# Mutations in a minibinder against an archaeal DUF3795 domain-containing protein

The binder covered a mostly helical surface of the target, a DUF3795 domain-containing protein from Archaea. This surface combined nonpolar side chains and exposed backbone groups with charged residues. The binder, a 69-residue helical miniprotein, initially met it mainly through its third helix.

Target sequence: MAEAIAYCGLDCSKCDAFIATQTEDLERMEQIAERWTRELGAQFTAQDTVCGGCLSSRISGWCQRICLIRPCAEKRGVETCAHCSDYQCEKLERFLSDEPKAREYLEATKKSLLDTN

Starting binder sequence: SSEMYDLIERAAAASDEIYAAVLELFQEIIALYEEADRLGLLSEDEKDFLQELSWDNFHFTRAYRRARQ

All structures and binding effects described here were predicted from computer models, and none was measured. Each candidate was made from, and compared with, the reference, meaning the best design up to that point. Mutations were always in the binder.

## Glutamine 51 to phenylalanine

Gln51, in helix 3, hydrogen-bonded to the backbone of target Gln64 and Cys67 and lay against target Arg65 and Leu68. With phenylalanine there, predicted affinity was lowered relative to the reference. The candidate could not be placed reliably on the target. The ring cannot make the amide's hydrogen bonds, which probably contributed.

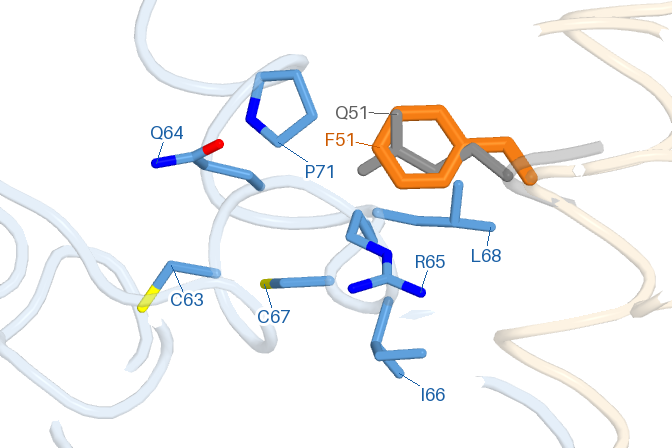
Glutamine 51 to phenylalanine near target Gln64, Cys67 and Leu68, with the old side chain gray, the new one orange and target residues blue. The close-ups each come from a single predicted structure, whose polar contacts are dashed; the text goes by what most predictions agree on, which may be fewer bonds.

## Glutamate 9 to aspartate

Glu9, in helix 1, had no consistent contact with the target. In the model, aspartate appeared to leave the binder better at binding, and this candidate became the reference. Asp9 formed a salt bridge with target Arg94, while binder Tyr5 and the Ser2 backbone engaged target Glu90. The shorter side chain may have positioned its charge better, drawing helix 1 into the interface.

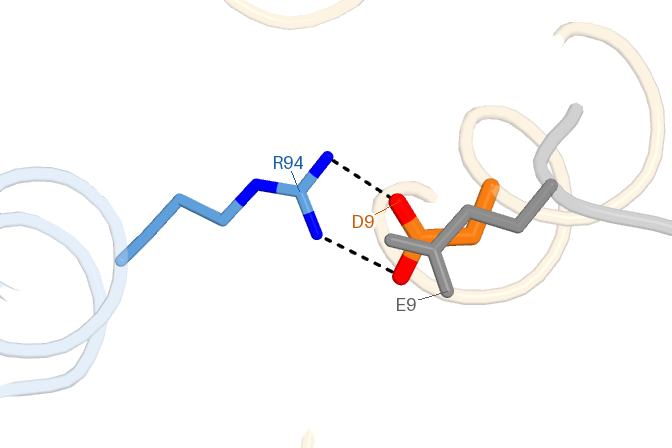
Glutamate 9 to aspartate, with target Arg94.

## Glutamate 34 to leucine

Glu34, in helix 2, rested on target Ala42 and formed a salt bridge with target Arg65. Leucine did essentially nothing to predicted binding, and the reference was retained. Leu34 kept the Ala42 contact without the salt bridge, suggesting that this charge pair was dispensable.

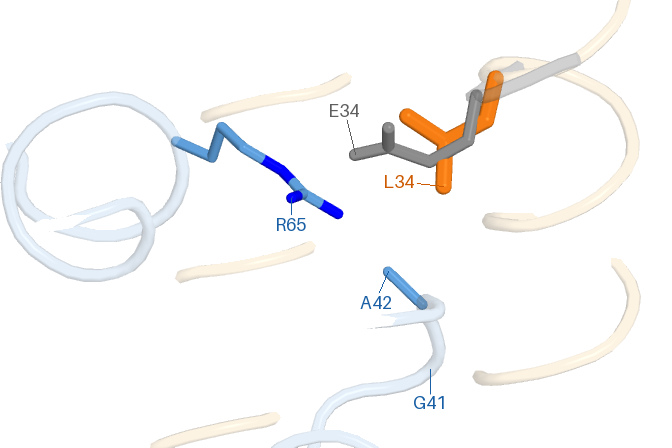
Glutamate 34 to leucine, with target Gly41, Ala42 and Arg65.

## Glutamate 34 to glutamine and glutamine 51 to glycine

This candidate altered both Glu34, the partner of target Ala42 and Arg65, and Gln51, which bonded to the target backbone. Predicted affinity was compromised. Gln34 only grazed the target, and Gly51 kept just a faint contact with target Leu68. Binder Asp56 replaced Asp9 as the partner of target Arg94, and binder Ser2 and Glu52 lost contacts. The missing Gln51 hydrogen bonds were a plausible cause, but neither mutation was tested alone.

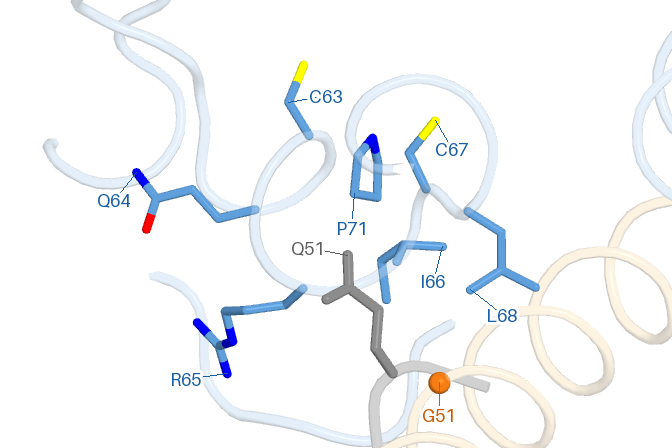
Glutamine 51 to glycine, with target Gln64, Cys67 and Leu68.

## Alanine 63 to glycine

Ala63, in helix 3, made only slight contact with target Arg94. Here glycine lowered predicted binding. Gly63 had no consistent contact, and the bond from the binder's Ser2 backbone to target Glu90 disappeared. Glycine's flexibility may have destabilized the helix.

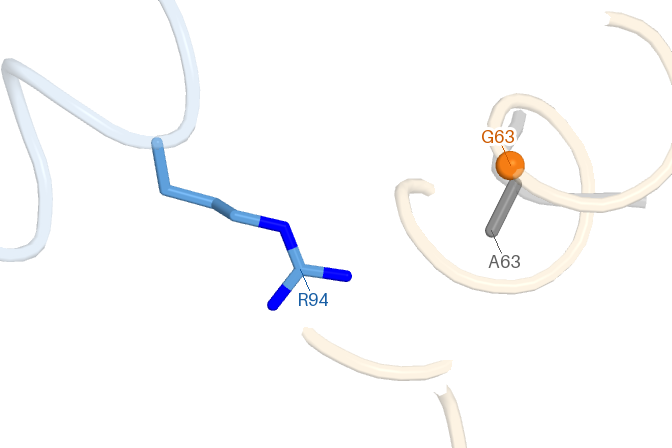
Alanine 63 to glycine, with target Arg94.

## Arginine 66 to asparagine

Arg66, late in helix 3, formed a salt bridge with target Asp98. The modelled interaction was essentially unaffected by asparagine, and the reference stood. Asn66 scarcely reached Asp98, while binder Arg62 gained a hydrogen bond to the backbone of target Arg94. The lost bridge was apparently minor or compensated for.

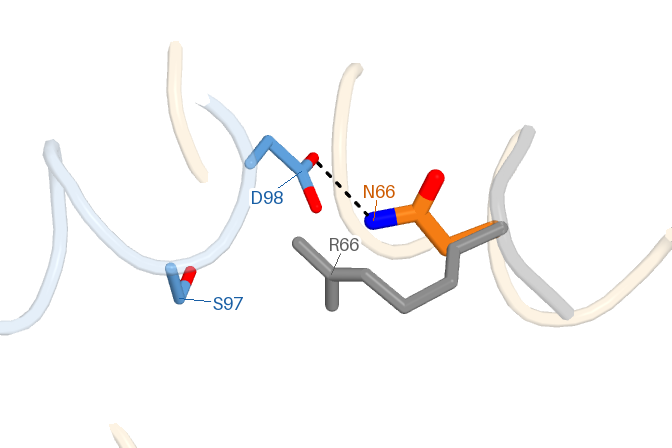
Arginine 66 to asparagine, with target Ser97 and Asp98.

## Phenylalanine 58 to tyrosine

Phe58, in helix 3, sat among target Leu40, Trp62, Ile66 and Phe95. With tyrosine, predicted affinity was neither appreciably raised nor lowered, and the mutation was not kept. Tyr58 retained these contacts except Phe95. Binder Arg66 settled against target Asp98, and binder Gln27 lost its bond to the backbone of target Arg38. Either aromatic ring seemed able to fill this nonpolar site.

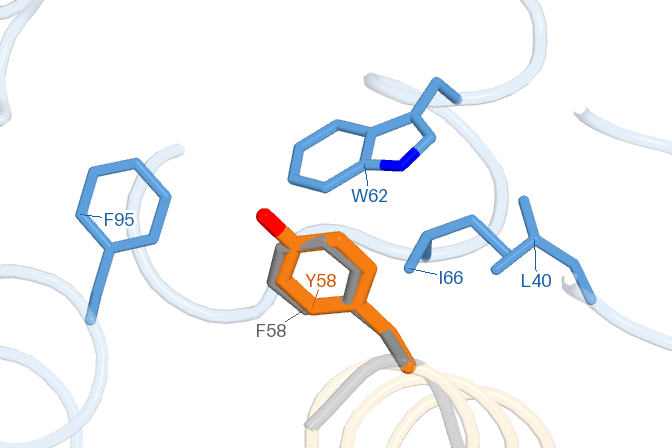
Phenylalanine 58 to tyrosine, with target Leu40, Trp62, Ile66 and Phe95.

## Serine 1 to valine

Ser1, at the binder's amino terminus, brushed target Glu90. Valine appeared to leave the modelled binder worse at binding. Val1 made no lasting contact, and the neighboring Ser2 backbone lost its hydrogen bond to Glu90. A branched, nonpolar residue may have suited this polar edge poorly.

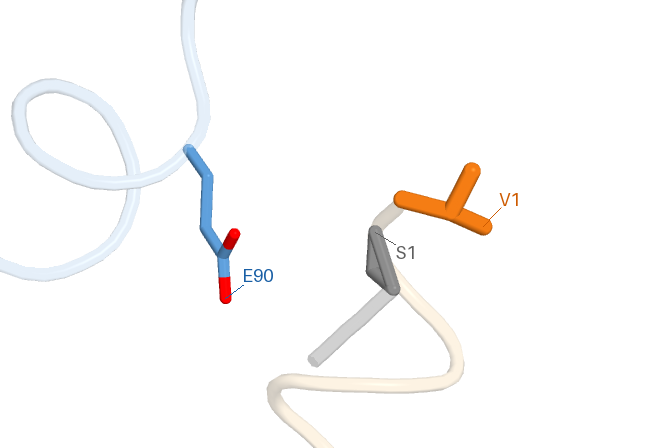
Serine 1 to valine, with target Glu90.

## Arginine 66 to lysine

Lysine replaced Arg66, a salt-bridge partner of target Asp98. The mutation made essentially no difference to predicted binding and was not adopted. Lys66 kept the bridge and lay against Asp98, while binder Gln27 lost its bond to target Arg38. Since asparagine had also been tolerated, the position appeared permissive.

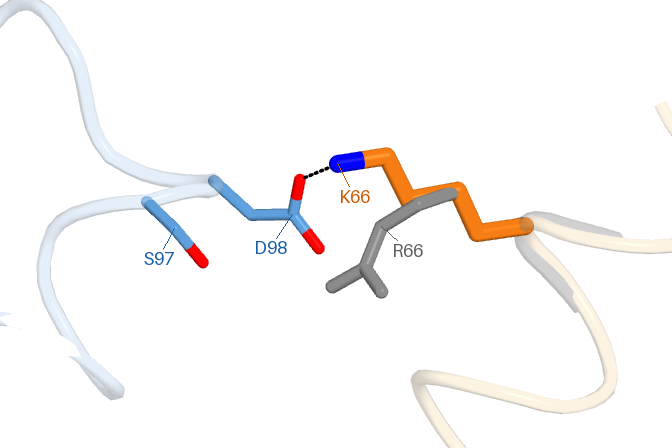
Arginine 66 to lysine, with target Ser97 and Asp98.

## Glutamate 34 to proline

Proline replaced Glu34, which contacted target Ala42 and Arg65 from within helix 2. Predicted affinity was severely compromised, and no dependable bound arrangement emerged. Leucine had shown that the charge could be spared, so the likelier cause was disruption of the helix by proline, which lacks a backbone amide hydrogen.

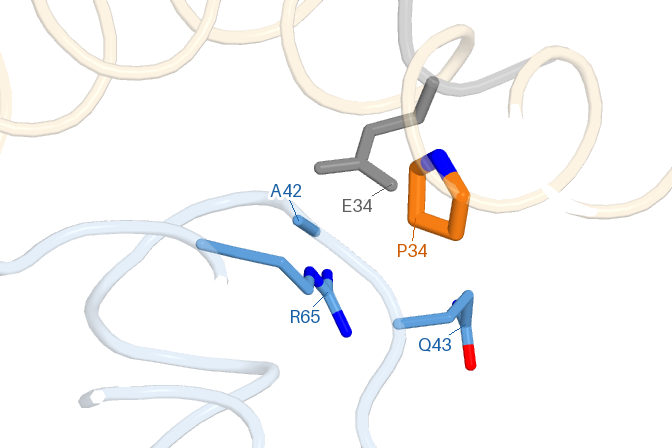
Glutamate 34 to proline, with target Ala42, Gln43 and Arg65.

## Glutamine 51 to tyrosine

Tyrosine replaced Gln51, which bonded to the backbone of target Gln64 and Cys67. Here the mutation sharply lowered predicted binding. Tyr51 kept the Gln64 bond and touched target Leu68, but lost Cys67 and Arg65. Binder Glu52 also left Leu68, and binder Gln27 left target Arg38. The bulky ring probably could not reproduce the amide's fit against the backbone.

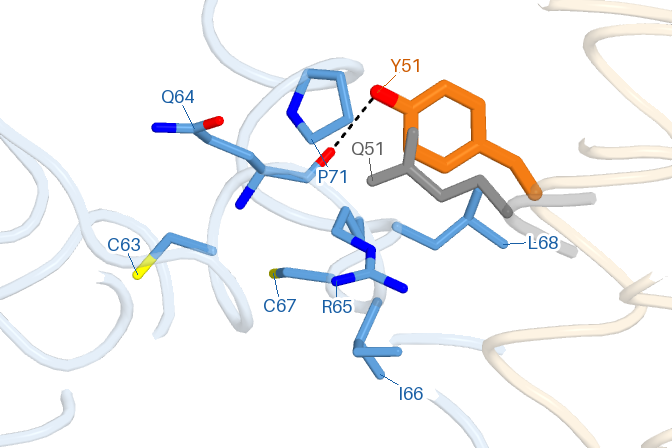
Glutamine 51 to tyrosine, with target Gln64, Cys67 and Leu68.

## Threonine 61 to isoleucine

Thr61, in helix 3, only skimmed target Glu39. The predicted interaction benefited from isoleucine, and this candidate, which retained Asp9, became the reference. Ile61 nestled against target Leu40, although binder Gln27 lost its bond to target Arg38. The larger nonpolar side chain probably extended the hydrophobic contact beside binder Phe58.

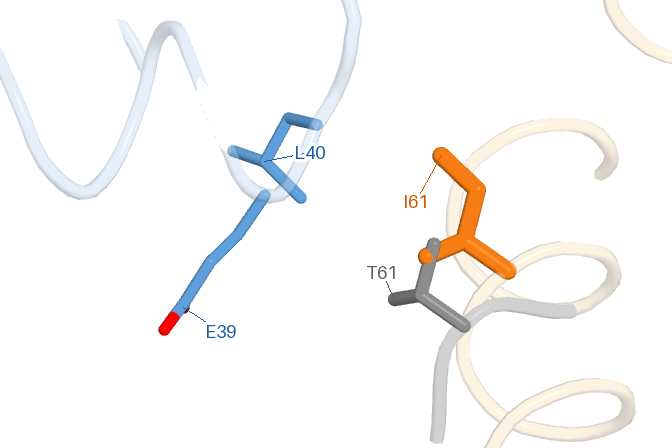
Threonine 61 to isoleucine, with target Glu39 and Leu40.

## Serine 54 to alanine

Ser54, in helix 3, hydrogen-bonded to the backbone of target Arg65 and touched target Ile66. With alanine, predicted affinity fell below that of the reference. Ala54 kept the Ile66 contact but had no hydroxyl for the hydrogen bond, suggesting that a small polar group was useful here.

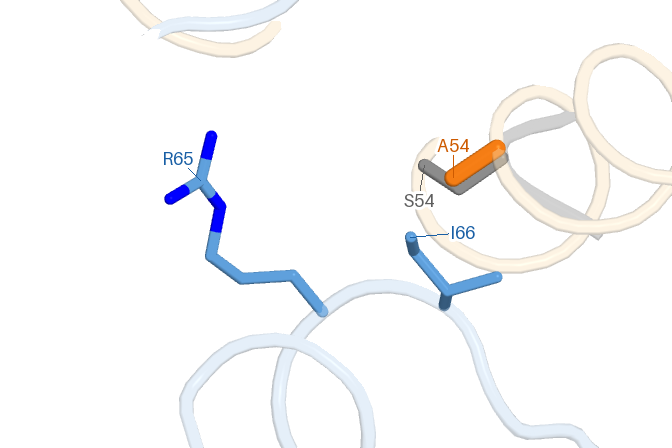
Serine 54 to alanine, with target Arg65 and Ile66.

## Serine 54 to asparagine

Asparagine replaced the same serine, beside target Arg65 and Ile66. In the model, it appeared to leave the binder worse at binding. Asn54 preserved the backbone hydrogen bond and lay against both residues, so lost contacts did not explain the result. The site may have required serine's small size as well as its polarity.

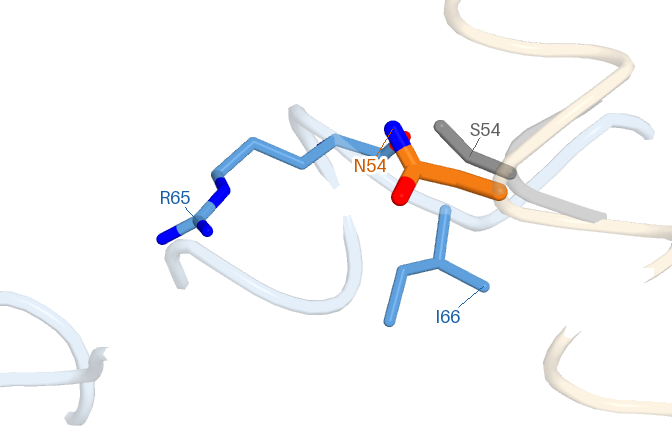
Serine 54 to asparagine, with target Arg65 and Ile66.

## Glutamine 51 to lysine

In the reference, Gln51 still bonded to the backbone of target Gln64 and Cys67 and touched target Leu68. Lysine reduced predicted binding. Lys51 bonded to Gln64 and lay against target Arg65 and Leu68, but missed Cys67. Binder Ser2 and Glu52 also lost contacts. Glutamine's amide, which can both donate and accept hydrogen bonds, seemed to match this backbone better than any replacement tried.

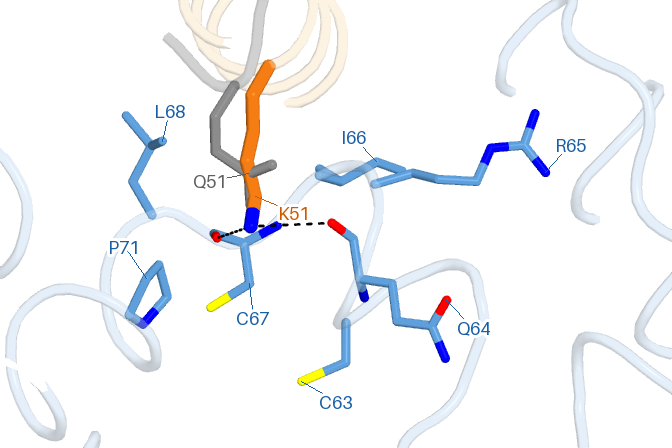
Glutamine 51 to lysine, with target Gln64, Cys67 and Leu68.

## Arginine 65 to asparagine

The binder's Arg65, in helix 3, lay along target Glu39, forming a salt bridge and a hydrogen bond to its backbone. With asparagine, predicted affinity was compromised. Asn65 made no consistent contact, probably because it lacked both the reach and the positive charge.

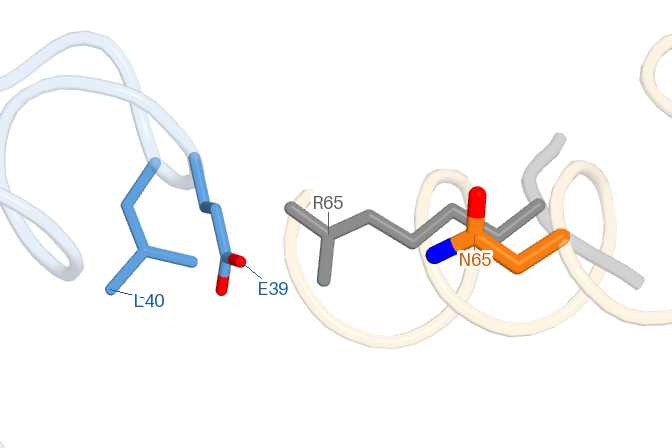
Arginine 65 to asparagine, with target Glu39 and Leu40.

## Phenylalanine 58 to alanine

Phe58 contacted target Trp62, Ile66 and Phe95 in the reference. Here alanine lowered predicted binding. Ala58 only grazed target Leu40 and Ile66, binder Ile61 lost Leu40, and binder Ser2 lost target Glu90. New contacts from binder Gln27 to target Arg38 and Glu39, and from binder Glu34 to target Ala42, did not compensate. Removing the ring probably left the nonpolar site underfilled.

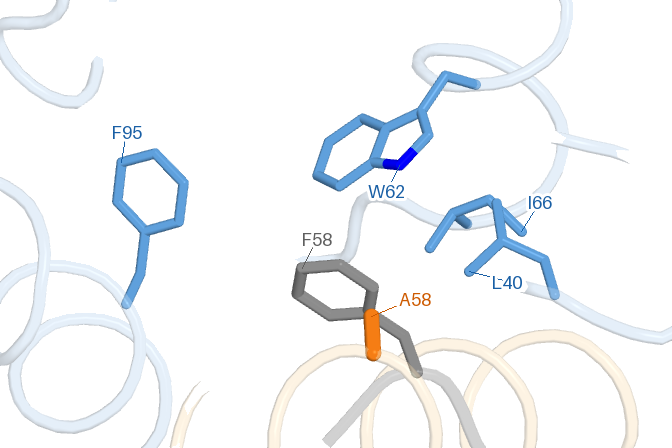
Phenylalanine 58 to alanine, with target Leu40, Trp62, Ile66 and Phe95.

## Aspartate 56 to tyrosine and tyrosine 64 to glycine

Neither Asp56 nor Tyr64, both in helix 3, had a consistent target contact. The predicted interaction benefited from mutating them together, and this candidate became the reference. Neither Tyr56 nor Gly64 engaged the target, and a hydrogen bond from binder Ser2 to target Glu90 was lost. The contacts did not explain the gain, and neither mutation could be credited individually.

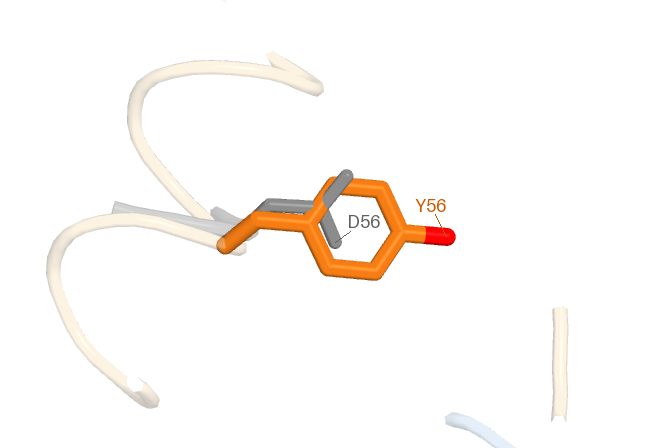
Aspartate 56 to tyrosine, with no target residue close enough to be drawn.

## The resulting design

The best design overall carried Asp9, Tyr56, Ile61 and Gly64. It was predicted to bind far better than the starting binder, and its interface was modelled with confidence.

Final binder sequence: SSEMYDLIDRAAAASDEIYAAVLELFQEIIALYEEADRLGLLSEDEKDFLQELSWYNFHFIRAGRRARQ

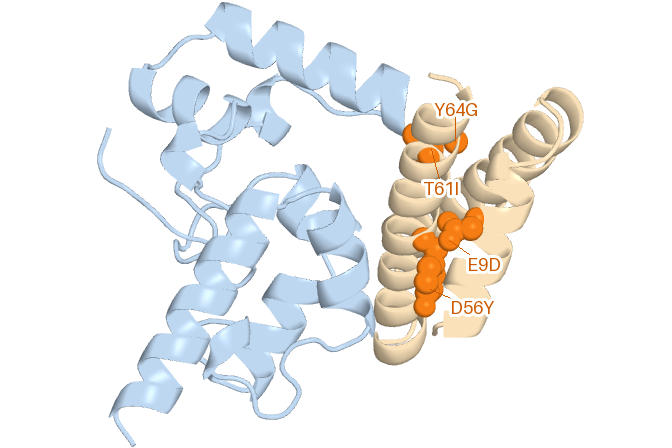
The final complex, with the target pale blue, the binder pale orange and the side chains that differ from the start as orange spheres.

## What the predictions favored

The predictions favored a nonpolar center on helix 3, with an aromatic ring at binder position 58 against target Trp62 and Ile66, and isoleucine at 61 against target Leu40. Binder Trp55 and His59, both touching target Phe95, also belonged to this center but were never mutated.

Around it, the predictions favored closely fitted polar residues in the binder: glutamine at 51 for the backbone of target Gln64 and Cys67, serine at 54 beside target Arg65 and Ile66, arginine at 65 for target Glu39, and aspartate at 9 for target Arg94. Binder Arg62 paired with target Asp98 but went untested. The salt bridges from binder positions 34 and 66 appeared dispensable.

The changes to avoid, according to the models, were replacing Gln51 or Ser54, shrinking Phe58 or the binder's Arg65, and placing valine at position 1, proline at 34 or glycine at 63. Glycine was not disfavored everywhere, since the best design carried one at position 64 alongside Tyr56.